# Editing a nanobody against an oyster LRRNT domain-containing protein

The target is an LRRNT domain-containing protein from *Crassostrea gigas*, possibly a single domain of it: MTTVACPAPCTCRPASSCTGTYVDCSYKGLKEVPTGIPKDTCWLVLRNNQISRIDNNTFKGLPQLEILLLYSNQITTIDNNAFAGLSQLNKLELSYNRITRIDNNTFAGLSRLNILCITRLRVNATCSSACVRTVKDVKKKWQDIQSHTKKEEANRYKRMIKHLRHI

The starting nanobody, numbered sequentially rather than by an antibody scheme: QVQLVESGGGLVQAGGSLRLSCVVSGSVFNVDAMGWYRQAPGKQRELVAAIRSDGNTYYVDSVKGRFTISKDNAKKTVYLQMNSLKPEDTADYFCNLEILNPYVRMVWGQGTQVTVSS

This is the structural model for those sequences.
Amino acid sequence: MTTVACPAPCTCRPASSCTGTYVDCSYKGLKEVPTGIPKDTCWLVLRNNQISRIDNNTFKGLPQLEILLLYSNQITTIDNNAFAGLSQLNKLELSYNRITRIDNNTFAGLSRLNILCITRLRVNATCSSACVRTVKDVKKKWQDIQSHTKKEEANRYKRMIKHLRHI
Amino acid sequence: QVQLVESGGGLVQAGGSLRLSCVVSGSVFNVDAMGWYRQAPGKQRELVAAIRSDGNTYYVDSVKGRFTISKDNAKKTVYLQMNSLKPEDTADYFCNLEILNPYVRMVWGQGTQVTVSS
């Protein structure tokens, strides 16, 4: 019998890749991030749900979070301080969402962020390699996104959407 | 290098069936899930079905009871059996692998078109 509090739609267990709890809420049709995620969670998987918004309180209280997988949701809105306080965050995956803009402060303070995937890619094997390159150079790409690239990220999304319509 | 090749798409009348196949070539490790996504013109790509490495399956509500995902590990192939097809199932269908090591890598096929006429 487990003594670990775990949100009902999720499964929780000791993480193998980081110190803390692994929480898997993937493929559950969730419209919101569940409440009650253990405070010691280091690996949180929310992929393939219907989440549309990440506000400032969504991940509050998860200071040990190192890996956050939010890809393949319906996110359009990420509040300015949505990831504030996640100083251990190393990997953030937001690909295959509906994000059209990113505020200057969205990734502020994430000094350990090594892997950031935020682009929407067209489906073929070559599109996945762009995400991998982003992963390898996250600190440099994060600086670029933060300083000069809001319009270029929007243009990249526009080009990807235009390419998808051509199919 | 990893490649995914889909086959089995085509034109079918409403109520009909198609079986999609996706053959995985190359060496791949730490696959967490294999799945099928679809994209209709002017719409976002959406998950249709997935089979996790532990054998658990997931289906989007609109295909439950009509579609079945399965895999053959010896043939490195994932299948999507699509029964009772409806015009709204018309889309490009894409095979996908999700690899976790220690970050996410998604590998995609080129897609196969499914057209369901009324």

All structures and rankings here are computed predictions, and none has been checked by experiment.

## The patches around target Lys91 and Tyr27

The first mutant carries P102T, in the binder's CDR3, and ranks better than the starting design. Pro102 meets the target through a backbone hydrogen bond to Lys91. Thr102 also hydrogen-bonds to that lysine, and it rests against both Lys91 and target Ile67. Threonine offers a hydroxyl and a methyl group, which plausibly suits a spot where a charged residue lies beside a hydrophobic one. This mutant becomes the current lead.

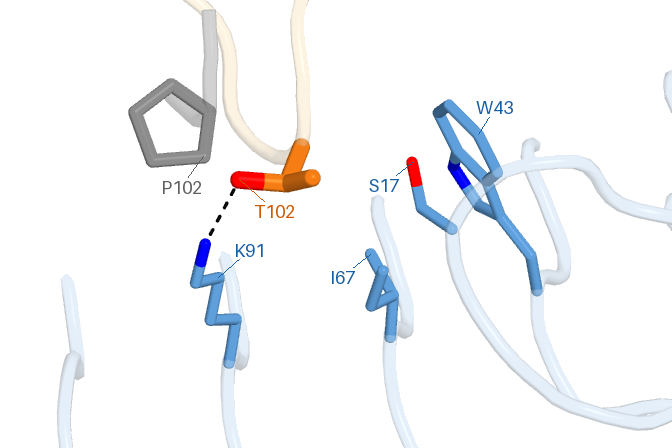
P102T, with the old side chain in gray, the new one in orange, and target Ser17, Trp43, Ile67 and Lys91 in blue. Each close-up shows one of several predicted models, with close polar atoms joined by dashes; a bond that most other predictions lack is treated as absent in the text.

R52Y+L100Y changes CDR2 and CDR3 together and ranks far worse, so the current lead stands. In the lead, binder Arg52 forms a salt bridge with target Asp24 and lies against Tyr27, close to the like charge of target Arg47. Binder Leu100 only grazes target Tyr22, Arg47 and Leu69. The double mutant cannot be placed reliably on the target, so there are no new contacts to inspect, and this comparison alone cannot separate the edits.

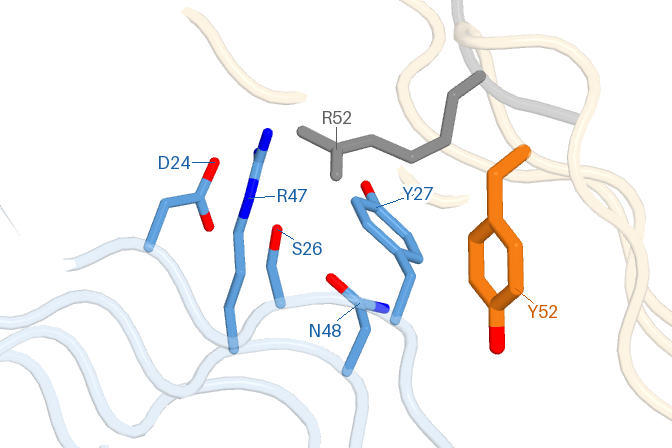
The R52Y edit, shown with target Asp24, Ser26, Tyr27, Arg47 and Asn48.

L100Y on its own ranks better and joins P102T in the current lead. Where leucine hardly reached the surface, Tyr100 lies against target Leu69 and Tyr71 and hydrogen-bonds to Lys91. A longer, aromatic side chain with a polar tip seems to fill this space well. The whole binder also shifts: its Tyr58 gains contact with target Lys28 and Gly29, its Leu47 and Glu98 let go of target Asn48, and its Thr102 leaves Ile67. The result points to R52Y as the likely source of trouble in the previous mutant.

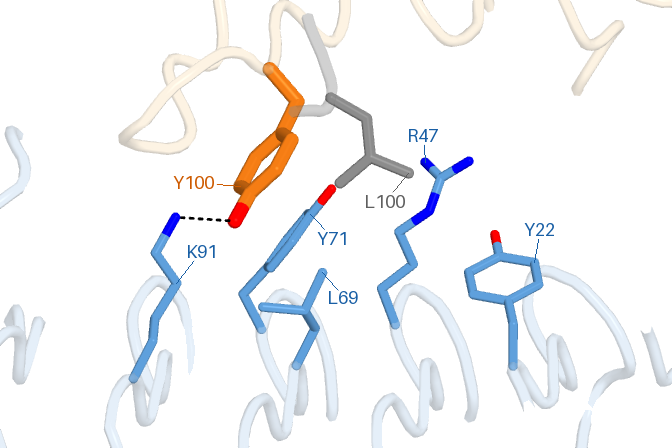
L100Y among target Tyr22, Arg47, Leu69, Tyr71 and Lys91.

With Y58N, in CDR2, the design ranks far worse, and the edit is dropped. Binder Tyr58 spreads across the target loop formed by Tyr27, Lys28 and Gly29. The asparagine mutant yields no trustworthy model of the complex, but a reasonable inference is that a short amide cannot cover the surface that the broad ring does.

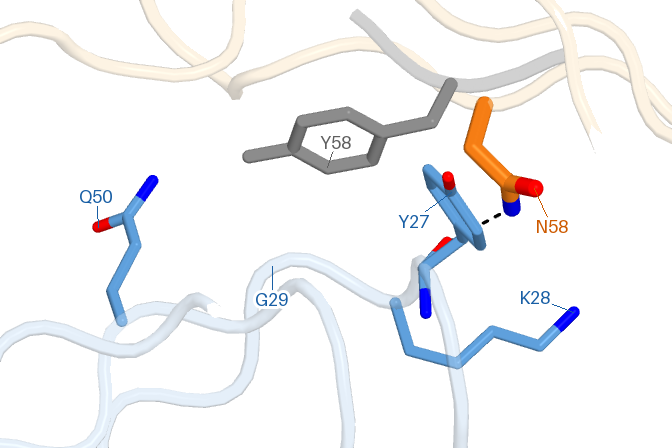
Y58N beside target Tyr27, Lys28, Gly29 and Gln50.

The CDR3 edit N101D ranks worse, so Asn101 stays. This binder residue only brushes target Lys91. An aspartate near a lysine might suggest a salt bridge, but such a pair needs the right distance and orientation, and the mutant has no dependable placement in which to look for one. The contacts do not explain this result.

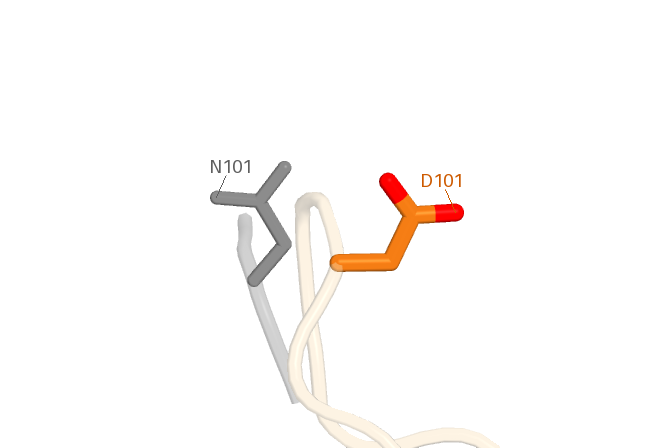
N101D laid onto the earlier design's pose, with no target residue close enough to be drawn.

## Around target Arg47, Tyr96 and Tyr27

D32E+M106E, which edits CDR1 and CDR3, ranks far worse and is not kept. In the current lead, binder Asp32 touches target Arg47 and forms a salt bridge with it. Binder Met106 lies against target Tyr71 and Tyr96, with a backbone hydrogen bond to the latter. How the mutant would sit is uncertain. Placing a charge against two aromatic rings could be costly, and lengthening the acid at position 32 could spoil its fit, but neither edit is tested alone.

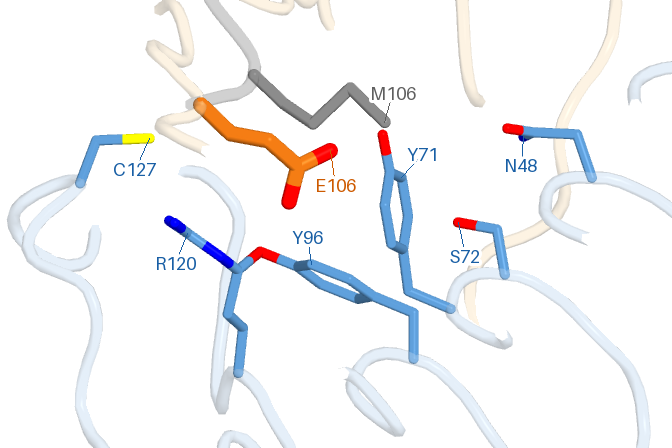
The M106E edit, with target Asn48, Tyr71, Ser72, Tyr96, Arg120 and Cys127.

M106Y ranks better and is carried forward. Like the methionine, Tyr106 leans on target Tyr96. It gives up the Tyr71 contact and the backbone hydrogen bond, but makes new hydrogen bonds to target Asn48 and Ser72. Tyrosine probably suits this site because it supplies both a ring for the aromatic neighbor and a hydroxyl for the polar ones. The gain comes even though binder Tyr103 loses contact with target Cys117, and binder Val104 with target Glu93.

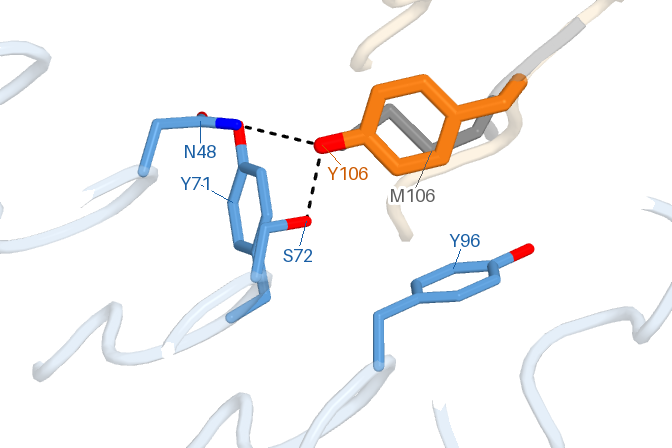
M106Y next to target Asn48, Tyr71, Ser72 and Tyr96.

A50G removes a single methyl group from CDR2, and the mutant ranks far worse. In the current lead that methyl sits against target Tyr27, and without it no convincing complex is predicted. Glycine may leave a gap beside the ring, and its flexibility may also loosen the binder's backbone. Ala50 is retained.

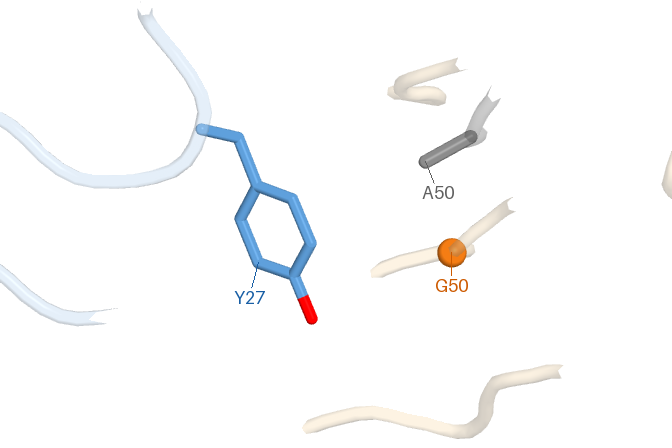
A50G and target Tyr27.

The R52F mutant also ranks far worse, leaving the current lead unchanged. Phenylalanine cannot reproduce the salt bridge from binder Arg52 to target Asp24, and with the mutant's placement unresolved there is no sign that its ring takes over the contact with Tyr27. Both mutants with an aromatic residue at position 52 have now fared badly. A rigid, bulky ring may fit poorly where a flexible polar chain lay, although these mutants do not separate shape from charge.

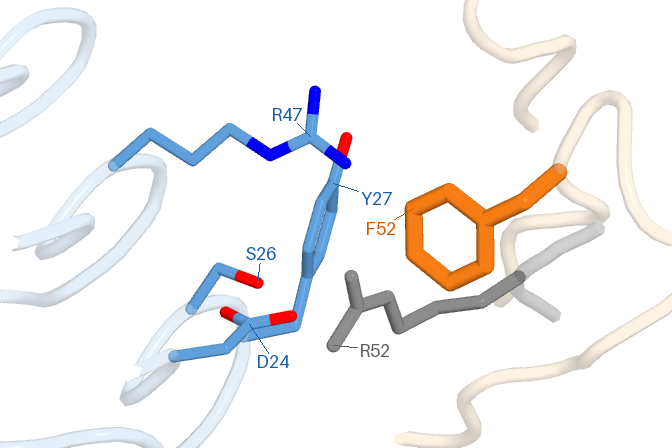
R52F, shown with target Asp24, Ser26, Tyr27 and Arg47.

Back in CDR3, Y106S ranks far worse and is discarded. Binder Tyr106 links target Asn48, Ser72 and Tyr96, whereas the serine mutant gives no reliable arrangement to compare. Serine keeps a hydroxyl but holds it close to the backbone, so it probably lacks both the reach for the polar partners and the surface for Tyr96.

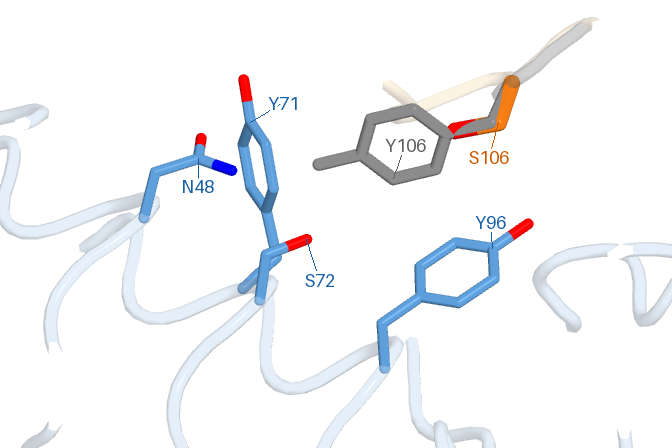
Y106S laid onto the earlier design's pose, with target Asn48, Tyr71, Ser72 and Tyr96.

At the same position, Y106I ranks worse than the current lead. Ile106 still touches target Tyr96 and makes a backbone hydrogen bond to it, much as methionine did, and binder Val104 regains its contact with target Glu93. The hydrogen bonds to Asn48 and Ser72 are gone. The series suggests that hydrophobic bulk is enough to hold Tyr96, while tyrosine's advantage lies in also reaching the polar residues. Tyr106 stays.

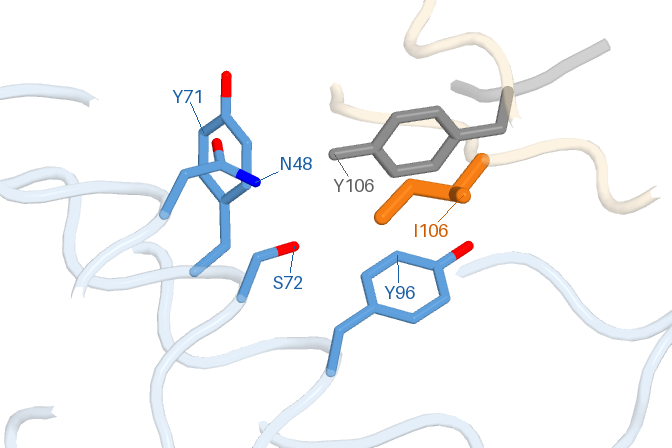
Y106I beside target Asn48, Tyr71, Ser72 and Tyr96.

D32A, in CDR1, ranks better and enters the current lead. By this stage binder Asp32 no longer shows its earlier salt bridge and has only marginal contact with target Arg47, as does the alanine that replaces it. The visible changes are at binder Arg52, which gains hydrogen bonds to target Ser26, including its backbone, while moving near the positive charge of Lys28. The benefit may therefore be indirect, or may come from removing a charge that lacks a good partner. A contact seen in the starting design is worth rechecking after other edits.

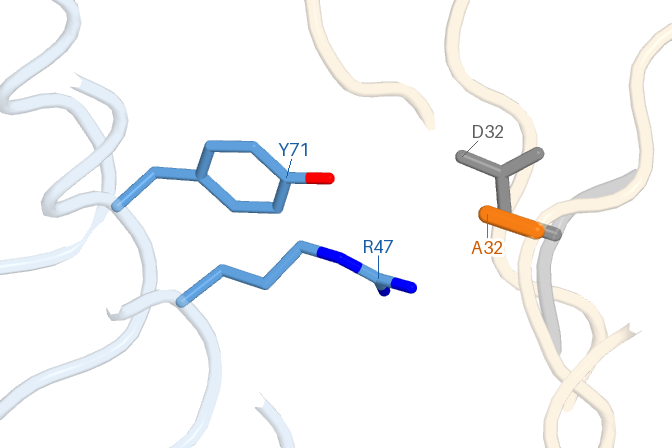
D32A with target Arg47 and Tyr71.

## CDR2 and the surrounding loops

The A50L mutant ranks far worse, and the current lead keeps its alanine. Leu50 still touches target Tyr27, but several nearby contacts disappear: binder Arg52 loses its hydrogen bond to the backbone of target Ser26, binder Tyr58 leaves Gly29, and binder Glu98 no longer rests against Tyr27. A new backbone hydrogen bond between binder Val104 and target Glu93 does not make up for this. Leucine seems to crowd the site. Taken with A50G, the result suggests a space closely matched to a methyl group.

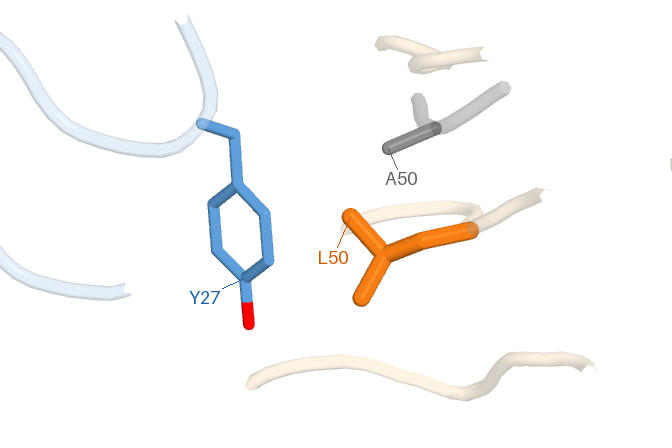
A50L and target Tyr27.

F29S+R52Q, spanning CDR1 and CDR2, ranks better, and both edits are carried forward. Binder position 29 makes no lasting contact with the target as either phenylalanine or serine. Gln52 stays against target Tyr27, gives up the Asp24 salt bridge and the Ser26 hydrogen bonds, and hydrogen-bonds to target Arg47 instead. Being neutral, it also ends the like-charge approach to Lys28. Elsewhere, binder Val104 gains a backbone hydrogen bond to target Glu93, and binder Glu98 loses its close fit against Tyr27. The salt bridge is evidently dispensable in this design, though the paired edits cannot yet be credited separately.

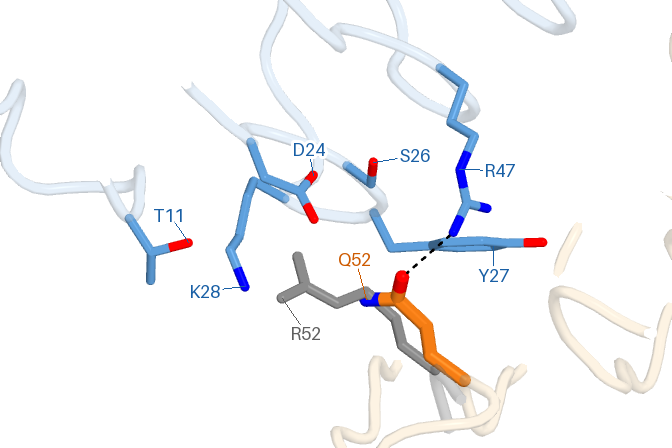
The R52Q edit among target Thr11, Asp24, Ser26, Tyr27, Lys28 and Arg47.

Q52R restores the arginine while keeping Ser29, and it ranks worse. Binder Arg52 recovers its salt bridge to target Asp24 and its hydrogen bonds to Ser26, and binder Tyr103 touches target Cys117 again. However, the hydrogen bond to target Arg47 is lost, and the arginine sits near the positive charges of both Lys28 and Arg47. This mutant isolates position 52 and shows that glutamine is preferred, probably because repulsion outweighs arginine's extra bonds. Since the uncharged aromatics fared badly in earlier designs, a slim, polar side chain seems to matter as well. Gln52 stays.

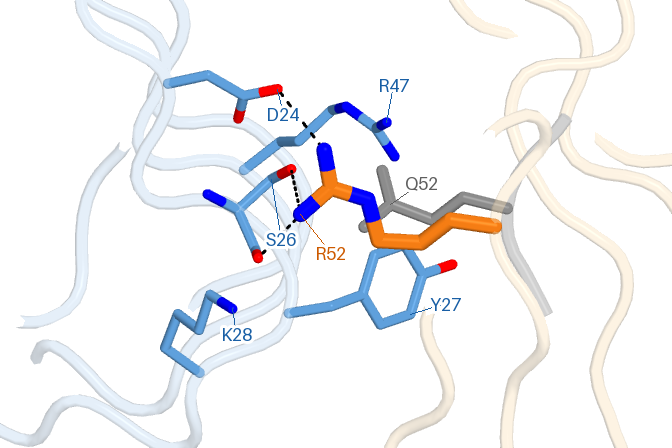
Q52R, shown with target Asp24, Ser26, Tyr27, Lys28 and Arg47.

Y58I+Y106S ranks far worse, and neither edit is adopted. The pair removes the binder ring that covers target Tyr27, Lys28 and Gly29, along with the one that reaches Asn48, Ser72 and Tyr96. No credible complex emerges. Y106S alone was very damaging in an earlier lead and could account for this result, so the effect of isoleucine at position 58 remains unknown.

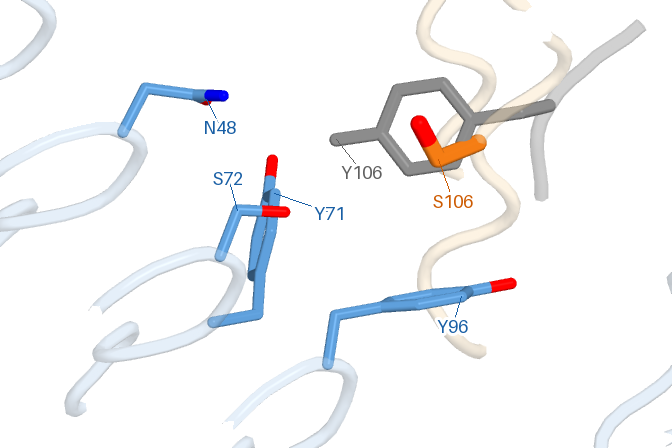
The Y106S edit, with target Asn48, Tyr71, Ser72 and Tyr96.

## The whole interface

The best design overall carries F29S+D32A+R52Q+L100Y+P102T+M106Y. It ranks far better than the starting nanobody, and its interface is predicted with confidence.

Its sequence is: QVQLVESGGGLVQAGGSLRLSCVVSGSVSNVAAMGWYRQAPGKQRELVAAIQSDGNTYYVDSVKGRFTISKDNAKKTVYLQMNSLKPEDTADYFCNLEIYNTYVRYVWGQGTQVTVSS

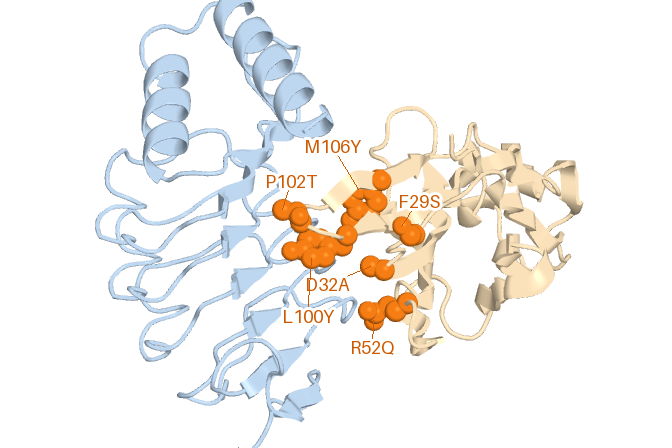
The whole final complex, with the target in pale blue, the binder in pale orange, and the side chains that differ from the start as orange spheres.

Around target Tyr27, the predictions favor a close fit from binder Ala33, Leu47, Ala50, Gln52 and Tyr58. Position 50 does best with alanine, and position 58 with a broad ring that extends over target Lys28 and Gly29. Position 52 favors a neutral, flexible side chain that can hydrogen-bond to target Arg47.

In CDR3, they favor tyrosines that combine ring contacts with hydrogen bonds: Tyr100 for target Leu69, Tyr71 and Lys91, and Tyr106 for target Asn48, Ser72 and Tyr96. Threonine is preferred to proline at position 102. Binder Glu98 forms a salt bridge with target Arg47 and hydrogen-bonds to Tyr27 and Tyr71, while binder Val104 lies against Tyr71 and Tyr96. Both look central, although no edit tests them. In CDR1, alanine is preferred to an aspartate at position 32 that has lost its salt bridge, and Ser29 has no demonstrated benefit of its own.

The predictions argue against glycine or leucine at binder position 50, an aromatic ring or a positive charge at 52, a short amide at 58, aspartate at 101, and side chains at 106 that cannot reach both the aromatic and the polar partners there.